Side-chain chemistry of a minibinder against ribulose-phosphate 3-epimerase

A protein surface made largely of loops poses an awkward chemical problem. Its charged groups and exposed backbone are already well served by water, so a binder has to repay the cost of displacing that water. The site considered here, on ribulose-phosphate 3-epimerase from Bacillota, mixed acidic, basic and nonpolar side chains, and the binder was a helical miniprotein of 68 residues. All structures and effects on binding described here were computed, and only experiments could confirm them.

Target sequence: MVKLSPSIFGADFGRLNEQIKAVEDCNVEMLHIDVMDGNYVPNIAFGPDQIAMLRPHTDLFFDVHMMVTEPDRYIERIVKAGAQMITVHAEATTHLHRSLMLIKSFGVKCGVVLNPATPPDVLKYVLDDIDMVLVMTVNPGGGGGAFNPTMIEKVREIKEMIGDRDIDIQVDGGVNADNVKSLVDAGANVIVAGSFAFTGDVAKNLDDLRKAADA

Starting binder sequence: PPRYRGPMLQVVAIAEREGFTAEELWARIERYSRSQSRAERAEILRHAWRAKRSGNMLERFRRWLASL

Folding the sequences together gives this model.
């Protein structure tokens, strides 16, 4: 079954409560929250205090994507803010296994993010430690970019690598109703959509996305 | 304790604050459980259904979570 994780980075932040309500009404499984430090990626976005402000107003599952250089310094604060999944970029930590163990030590789900150029081989010795892999289908943190169809094969490789393990494969970057089926057919089961989800009629956009994923 | 315990207690807290019916609370627990492993989802839903049948869903589900 495909799970949706709309990204509030693509929402109208001036109407964020309305935007979150709209996706809640569509029974989405997760809320994707990007943390960007302006160092690992060009943009600066949602810190621990902003996440903590949202936490009491929604019962959505907080899927927190850490686009931060050396993320370990923030993990405890992000957990305390109410994160339920924390994904870290394999390229952003000098000790990937240690970073994952830190997240797990707080009783929070953890995962690994792979930038477009990063081969899935980096997952080989942490598969038993993670709950999710995020495959970036654009470079992270730019607030746009063209969907990179080369990543469809990377999703397929990761699906084979995971085997029968209970690990989700998430995709993020330019995903829409036209390309989502190719990713799902390759093995993706958690779909991030930002501006596609939140621009215009949220309910229609999410319905279109689910229908295309199931086609 | 299971990783879902804290988040499920938060679902319960929101349900209490907002005055959810048993049906509304069930729907929110079911939605949230989709983000858990297959075994965790089965355990959550089994206890939620038992609590719903009791006619005192919020208190019985909270008590189960507290026991974890």
């Amino acid at each position: 079954m495909v799970k949706l994780s709309p990204s509030i980075f693509g929402a109208d932040f001036g109407r964020l409560n309305e935007q979150i309500k709209a996706v809640e009404d569509c029974n989405v499984e997760m809320l994707h929250i990007d943390v960007m430090d302006g160092n690992y990626v060009p943009n600066i976005a949602f810190g621990p205090d902003q996440i903590a402000m949202l936490r009491p107003h929604t019962d959505l599952f907080f899927d927190v994507h850490m686009m931060v250089t050396e993320p370990d310094r923030y993990i405890e604060r992000i957990v305390k803010a109410g994160a339920q999944m924390i994904t870290v970029h394999a390229e952003a930590t000098t000790h990937l296994h240690r970073s994952l163990m830190l997240i797990k030590s707080f009783g929070v789900k953890c995962g690994v993010v792979l930038n477009p150029a990063t081969p899935p081989d980096v997952l080989k010795y942490v598969l038993d430690d993670i709950d999710m892999v995020l495959v970036m289908t654009v470079n992270p943190g730019g607030g746009g970019g063209a969907f990179n169809p080369t990543m469809i094969e990377k999703v397929r490789e990761i699906k084979e690598m995971i085997g029968d393990r209970d690990i989700d494969i998430q995709v993020d970057g330019g995903v829409n109703a036209d390309n989502v089926k190719s990713l799902v057919d390759a093995g993706a089961n958690v779909i991030v959509a930002g501006s596609f989800a939140f621009t215009g009629d949220v309910a229609k956009n999410l319905d279109d996305l689910r229908k295309a994923a199931d086609a | 304790p299971p990783r879902y315990r804290g988040p499920m207690l938060q679902v319960v807290a929101i349900a209490e604050r907002e005055g959810f019916t048993a049906e509304e609370l069930w729907a929110r627990i079911e939605r949230y459980s989709r983000s858990q492993s297959r075994a965790e989802r089965a355990e959550i839903l089994r206890h939620a259904w038992r609590a719903k049948r009791s006619g005192n869903m919020l208190e019985r589900f909270r008590r189960w979570l507290a026991s974890l």

Each variant was made from the best design so far, called the template, and compared with it. Edits always refer to the binder, and target residues are identified as such.

1. R3K and I14G changed a loop and helix 1. In the loop, R3 had formed a salt bridge with target D131 and lain against target G107, V108 and K109, while I14 had rested on target T58 and D59. The variant was a poorer predicted binder and could not be placed reliably on the target. Lysine has less reach than arginine, and glycine removes packing and loosens helices, so either edit could have been responsible.

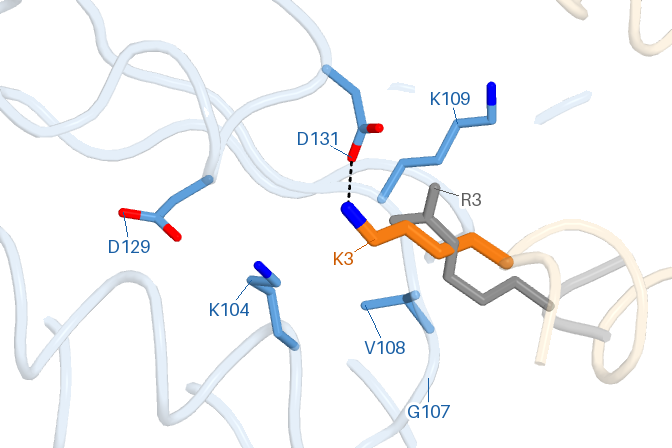
R3K near target G107, V108, K109 and D131, with the old side chain gray, the new one orange and target residues blue. Only one of the repeated predictions is pictured each time, with dashes for its possible hydrogen bonds; the text follows the consensus of the predictions, so the two can differ.

2. R28Y replaced a helix 2 arginine that had paired with target D59, and R38I replaced one in helix 3 that had only grazed target D166. Together they were predicted to be harmful, and no dependable complex emerged. Removing positive charge near carboxylates was a plausible cause, though this pair could not show which position mattered.

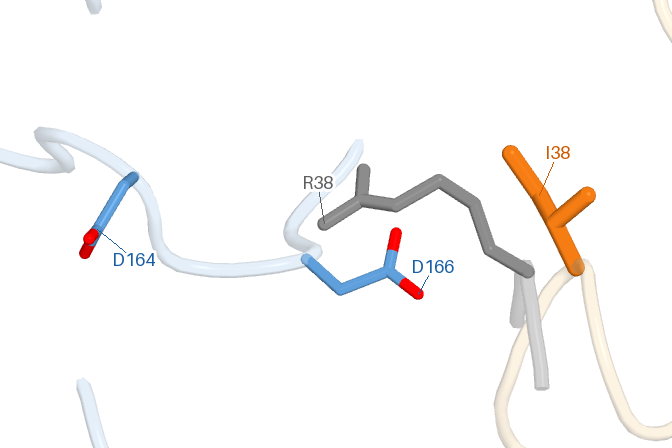
R38I beside target D164 and D166, with the variant laid onto the template's pose.

3. R17W altered a helix 1 residue that had hydrogen-bonded to the backbone of target P56. The result was a poorer predicted binder with an uncertain binding position. A rigid indole may have been unable to reach the backbone as arginine had, or may have been too bulky.

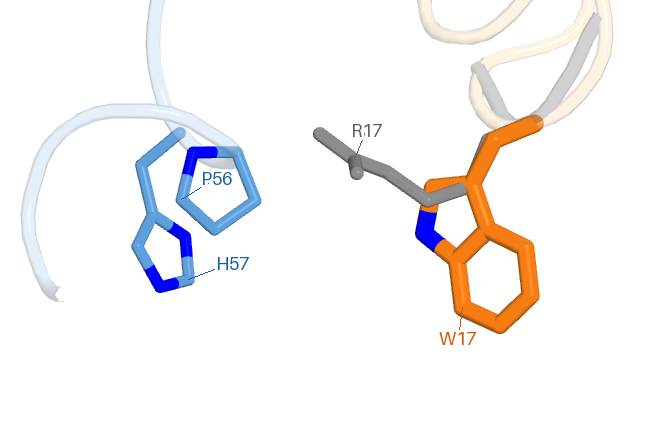
R17W overlaid on the template's pose, near target P56 and H57.

4. R31H fell in helix 2, where R31 had formed a salt bridge with target D59, hydrogen-bonded to the backbone of target E24, and touched target N27 and L60. The edit was predicted to be harmful, leaving no trustworthy binding geometry. Histidine is shorter and mostly neutral, so it probably could not serve the same partners.

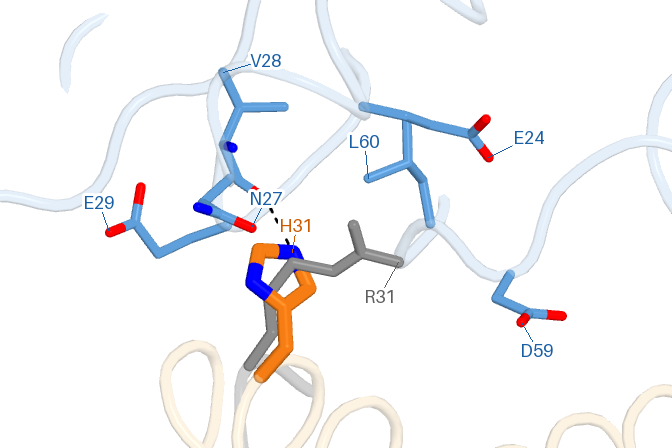
R31H among target E24, N27, D59 and L60.

5. R28Y was next made alone, replacing the arginine paired with target D59. This variant was a poorer predicted binder, with no well-defined placement. The edit therefore did harm without R38I, most likely because a neutral phenol cannot match the attraction between arginine and aspartate.

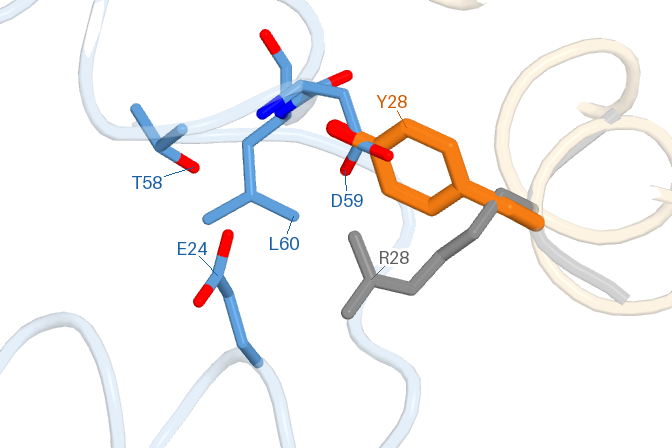
R28Y superimposed on the template's pose, with target E24, T58, D59 and L60.

6. R3L removed the loop's charged partner for target D131, and Q10D replaced a helix 1 glutamine that had hydrogen-bonded to target R55. The pair was predicted to be harmless but brought no gain, so the template stayed. L3 still lay against target G107, V108 and K109, whereas D10 found no lasting partner, and binder I14 and R17 lost contacts. Relief of repulsion from target K109 may have offset these losses.

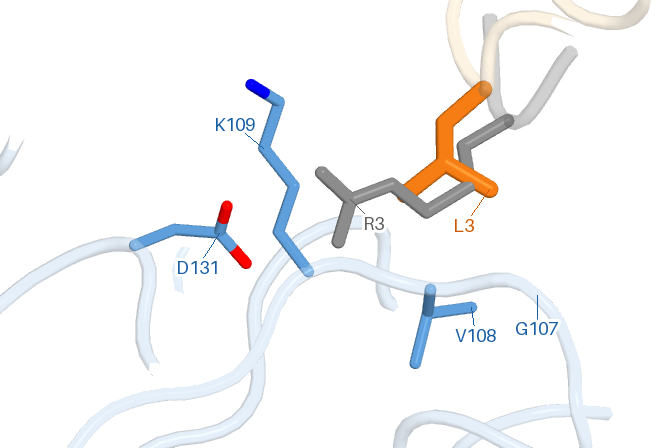
R3L alongside target G107, V108, K109 and D131.

7. I14R and S35V changed helices 1 and 2, where I14 had touched target T58 and D59, and S35 had touched target M30 and F61. The variant was a far better predicted binder and became the template. R14 formed salt bridges with target E24 and D59. V35 nestled against target E29, M30 and F61, and its backbone hydrogen-bonded to target K109. Some polar contacts disappeared elsewhere, including the bridge from binder E40 to target K109. Charge pairing and nonpolar burial probably outweighed those losses, but their shares could not be separated.

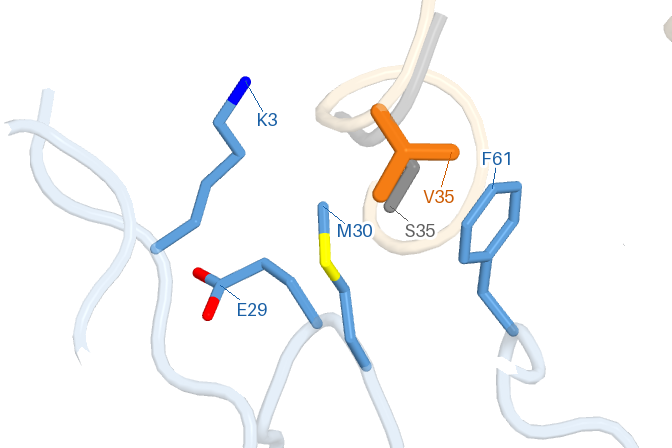
S35V with target K3, E29, M30 and F61.

8. R28L put leucine in place of the helix 2 arginine, which was still bridged to target D59. The edit was predicted to be very harmful, and the binder had no reliable docking position. Since leucine, like tyrosine, was unfavorable here, lost charge seemed a likelier explanation than aromatic bulk.

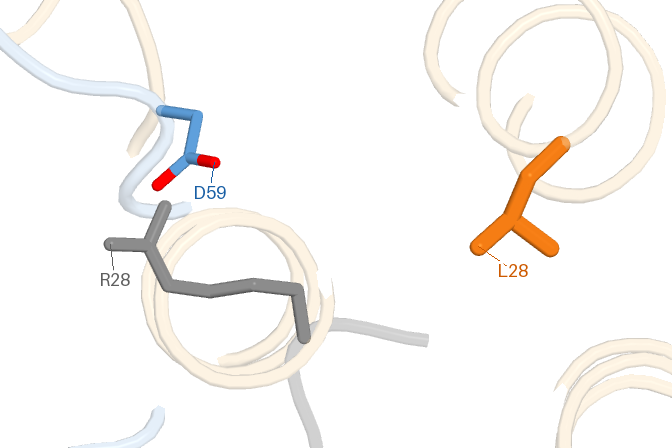
R28L and target D59, shown in the template's pose.

9. R28W and R31N replaced arginines on neighboring turns of helix 2. Both had paired with target D59, and R31 had also leaned on target N27 and E29. A far poorer predicted binder resulted, without a credible bound arrangement. Stripping positive charge from beside the aspartate was the likely cause, consistent with the single edits at these positions.

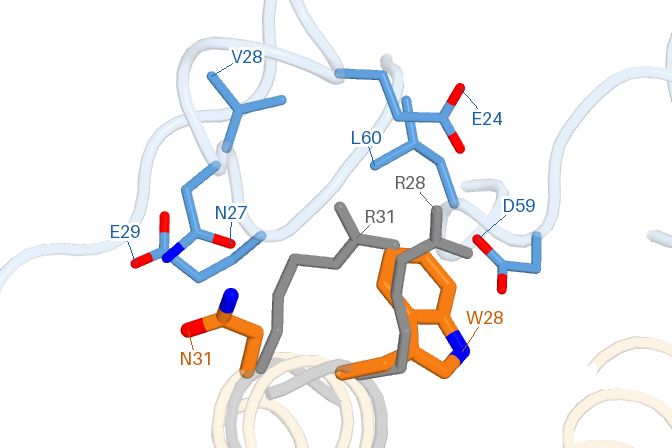
R28W and R31N laid onto the template's pose, near target N27, E29 and D59.

10. R14T replaced the helix 1 partner of target E24 and D59, while S37A changed a loop serine that had brushed target K109 and D166. The combination was predicted to be harmful. T14 scarcely reached target D59, and although A37 packed against target D166, binder R38 lost its backbone hydrogen bond to that residue. The missing salt bridges offered the simplest explanation, but S37A may have contributed.

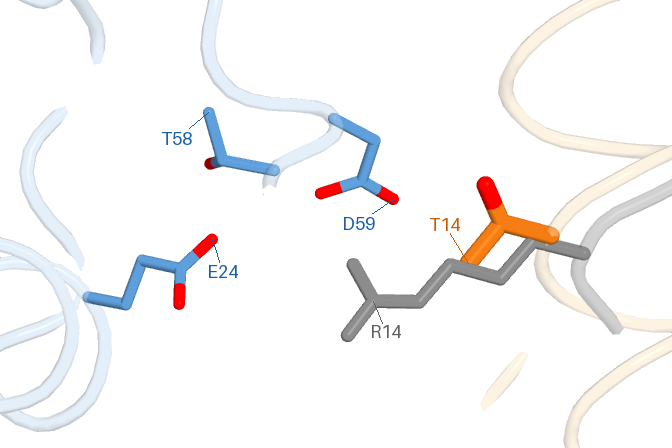
R14T facing target E24, T58 and D59.

11. Q10I changed a helix 1 glutamine that had no persistent target contact in this template. The edit was predicted to be helpful and was carried forward. I10 packed against target R55 and D59. Even charged residues have methylene groups, and isoleucine probably gained by covering that nonpolar surface.

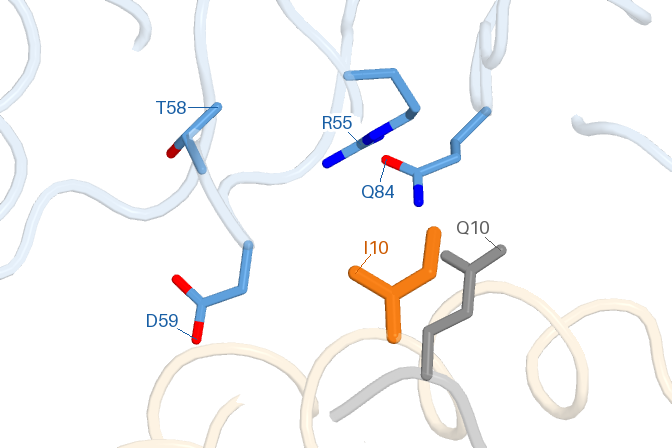
Q10I near target R55, T58, D59 and Q84.

12. Q36Y lay in the loop after helix 2, where glutamine had made only glancing contact with target F61 and K109. This gave a better predicted binder, which became the template. Y36 settled against both residues, plausibly because a broad ring suits both a phenyl group and the hydrocarbon stem of lysine. Nearby, binder R31 gained a salt bridge to target E29, and binder Y32 a hydrogen bond to target D59.

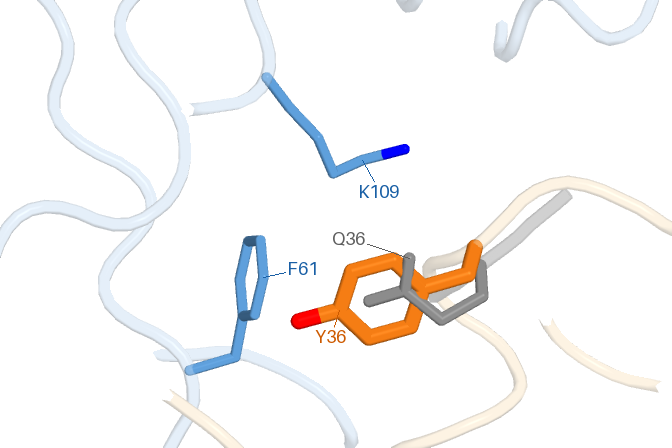
Q36Y beside target F61 and K109.

13. R14H and R28L replaced arginines that had converged on target D59 from helices 1 and 2, with R14 also reaching target E24. The variant was a far poorer predicted binder, and its position on the target was unresolved. R28L alone had done comparable harm in an earlier template, so the cost of histidine could not be judged.

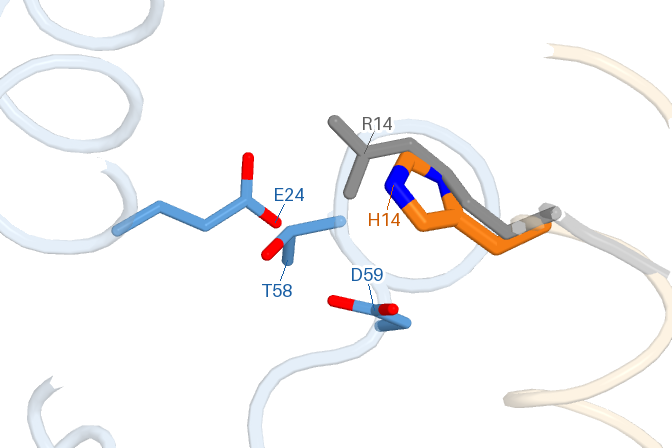
R14H overlaid on the template's pose, with target E24, T58 and D59.

14. V35R changed the helix 2 valine that had sat against target M30 and F61. The prediction marked it as very harmful, and no convincing complex formed. Serine and valine had both been accommodated, which suggested that a long, charged side chain fitted badly on this nonpolar patch near target lysines.

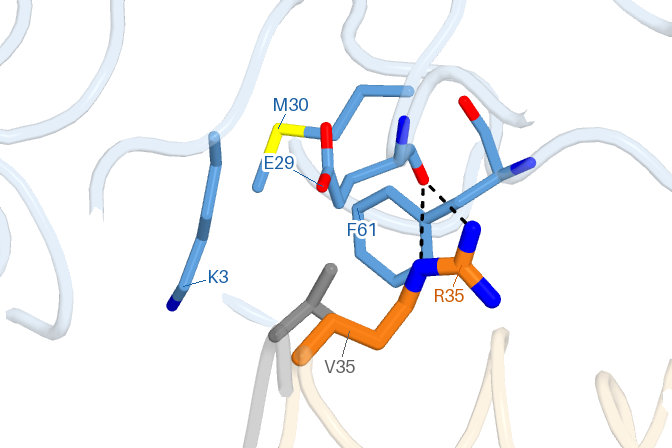
V35R among target K3, E29, M30 and F61.

15. V11D and R28Y both lay near target D59, which V11 had skimmed from helix 1 and R28 had held in a salt bridge. The pair was predicted to be very harmful, leaving the binding geometry undetermined. R28Y had already been unfavorable alone, and a new carboxylate beside target D59 may have added repulsion.

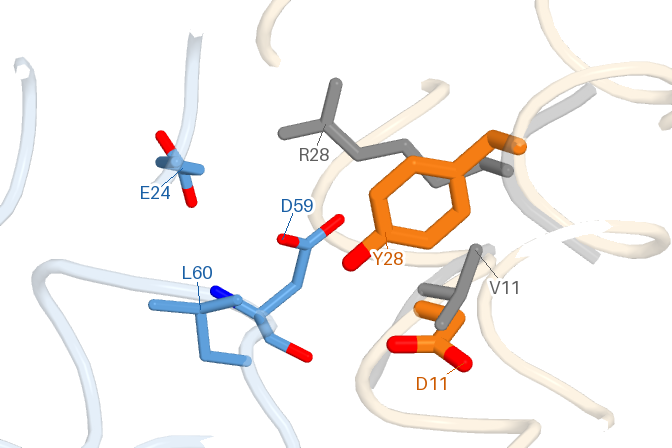
V11D and R28Y in the template's pose, near target E24, D59 and L60.

16. R3W replaced the loop arginine paired with target D131, and P7S replaced a helix 1 proline that had rested on target Q84. This was a far poorer predicted binder. W3 lay against target F61, G107 and K109 without the salt bridge, and S7 hydrogen-bonded to target Q84. Binder Y36 lost its packing with target K109, as did binder S37 with target D166. The indole may have disturbed that loop, although neither edit was tested alone.

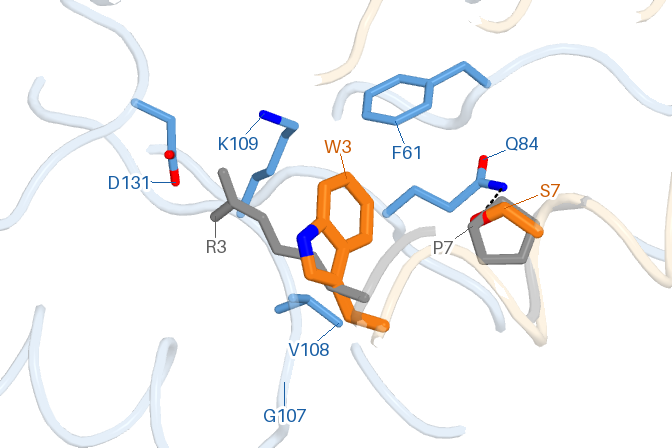
R3W and P7S with target F61, Q84, G107, K109 and D131.

17. P7T changed the same proline beside target Q84, and A27R changed a helix 2 alanine with no regular target contact. The pair was predicted to be helpful, and both edits were kept. T7 hydrogen-bonded to target Q84, while binder R27 still had no consistent partner. Binder R31 traded its bridge to target E29 for a hydrogen bond to target N27 and no longer sat close to the like-charged target R210. These changes or longer-range attraction from R27 might have helped, but the contacts did not settle which.

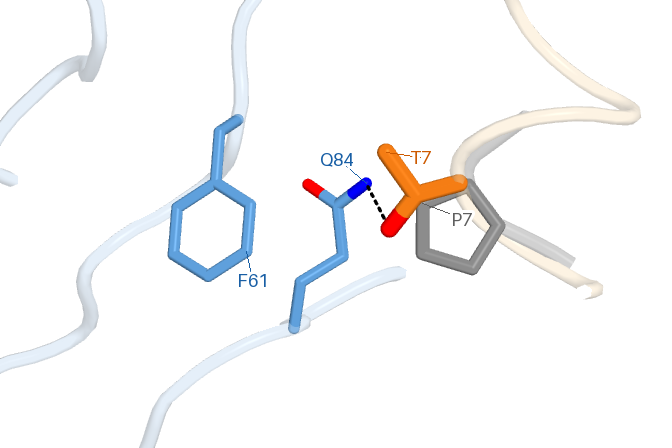
P7T near target F61 and Q84.

Variant 17 was the best design overall and a far better predicted binder than the start, with a confidently modelled interface. It carried P7T, Q10I, I14R, A27R, S35V and Q36Y.

Final binder sequence: PPRYRGTMLIVVARAEREGFTAEELWRRIERYSRVYSRAERAEILRHAWRAKRSGNMLERFRRWLASL

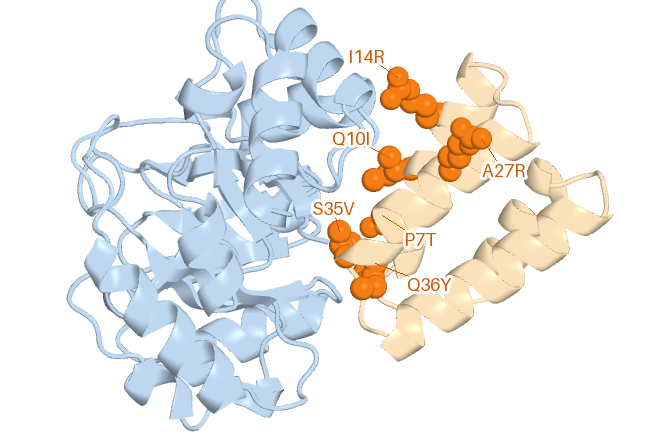
The whole final complex, with the target pale blue, the binder pale orange and side chains that differ from the start as orange spheres.

The predictions chiefly favored long, positive side chains around target E24 and D59. Binder R28 had the clearest support, since every variant that replaced it was a poorer predicted binder. Arginine was also favored at binder position 31, which finally hydrogen-bonded to target N27, and at position 14, although the evidence there came only from paired edits.

Around this charged center, the predictions favored close packing: binder I10 against target R55 and D59, a compact V35 against target M30 and F61, and an aromatic Y36 against target F61 and K109. Polar contacts completed the interface, joining binder T7, R34 and R38 to target Q84, E29 and D166, respectively. The bridge from binder R3 to target D131 was retained, though it had been dispensable in one variant.

The predictions argued against neutral replacements for the central arginines, tryptophan at binder position 17 and arginine at 35. With less certainty, because those edits came in pairs, they also disfavored tryptophan at 3 and aspartate at 11. Overall, they favored a binder that brought positive charge to the target's carboxylates and met its hydrocarbon surfaces with nonpolar groups of suitable size.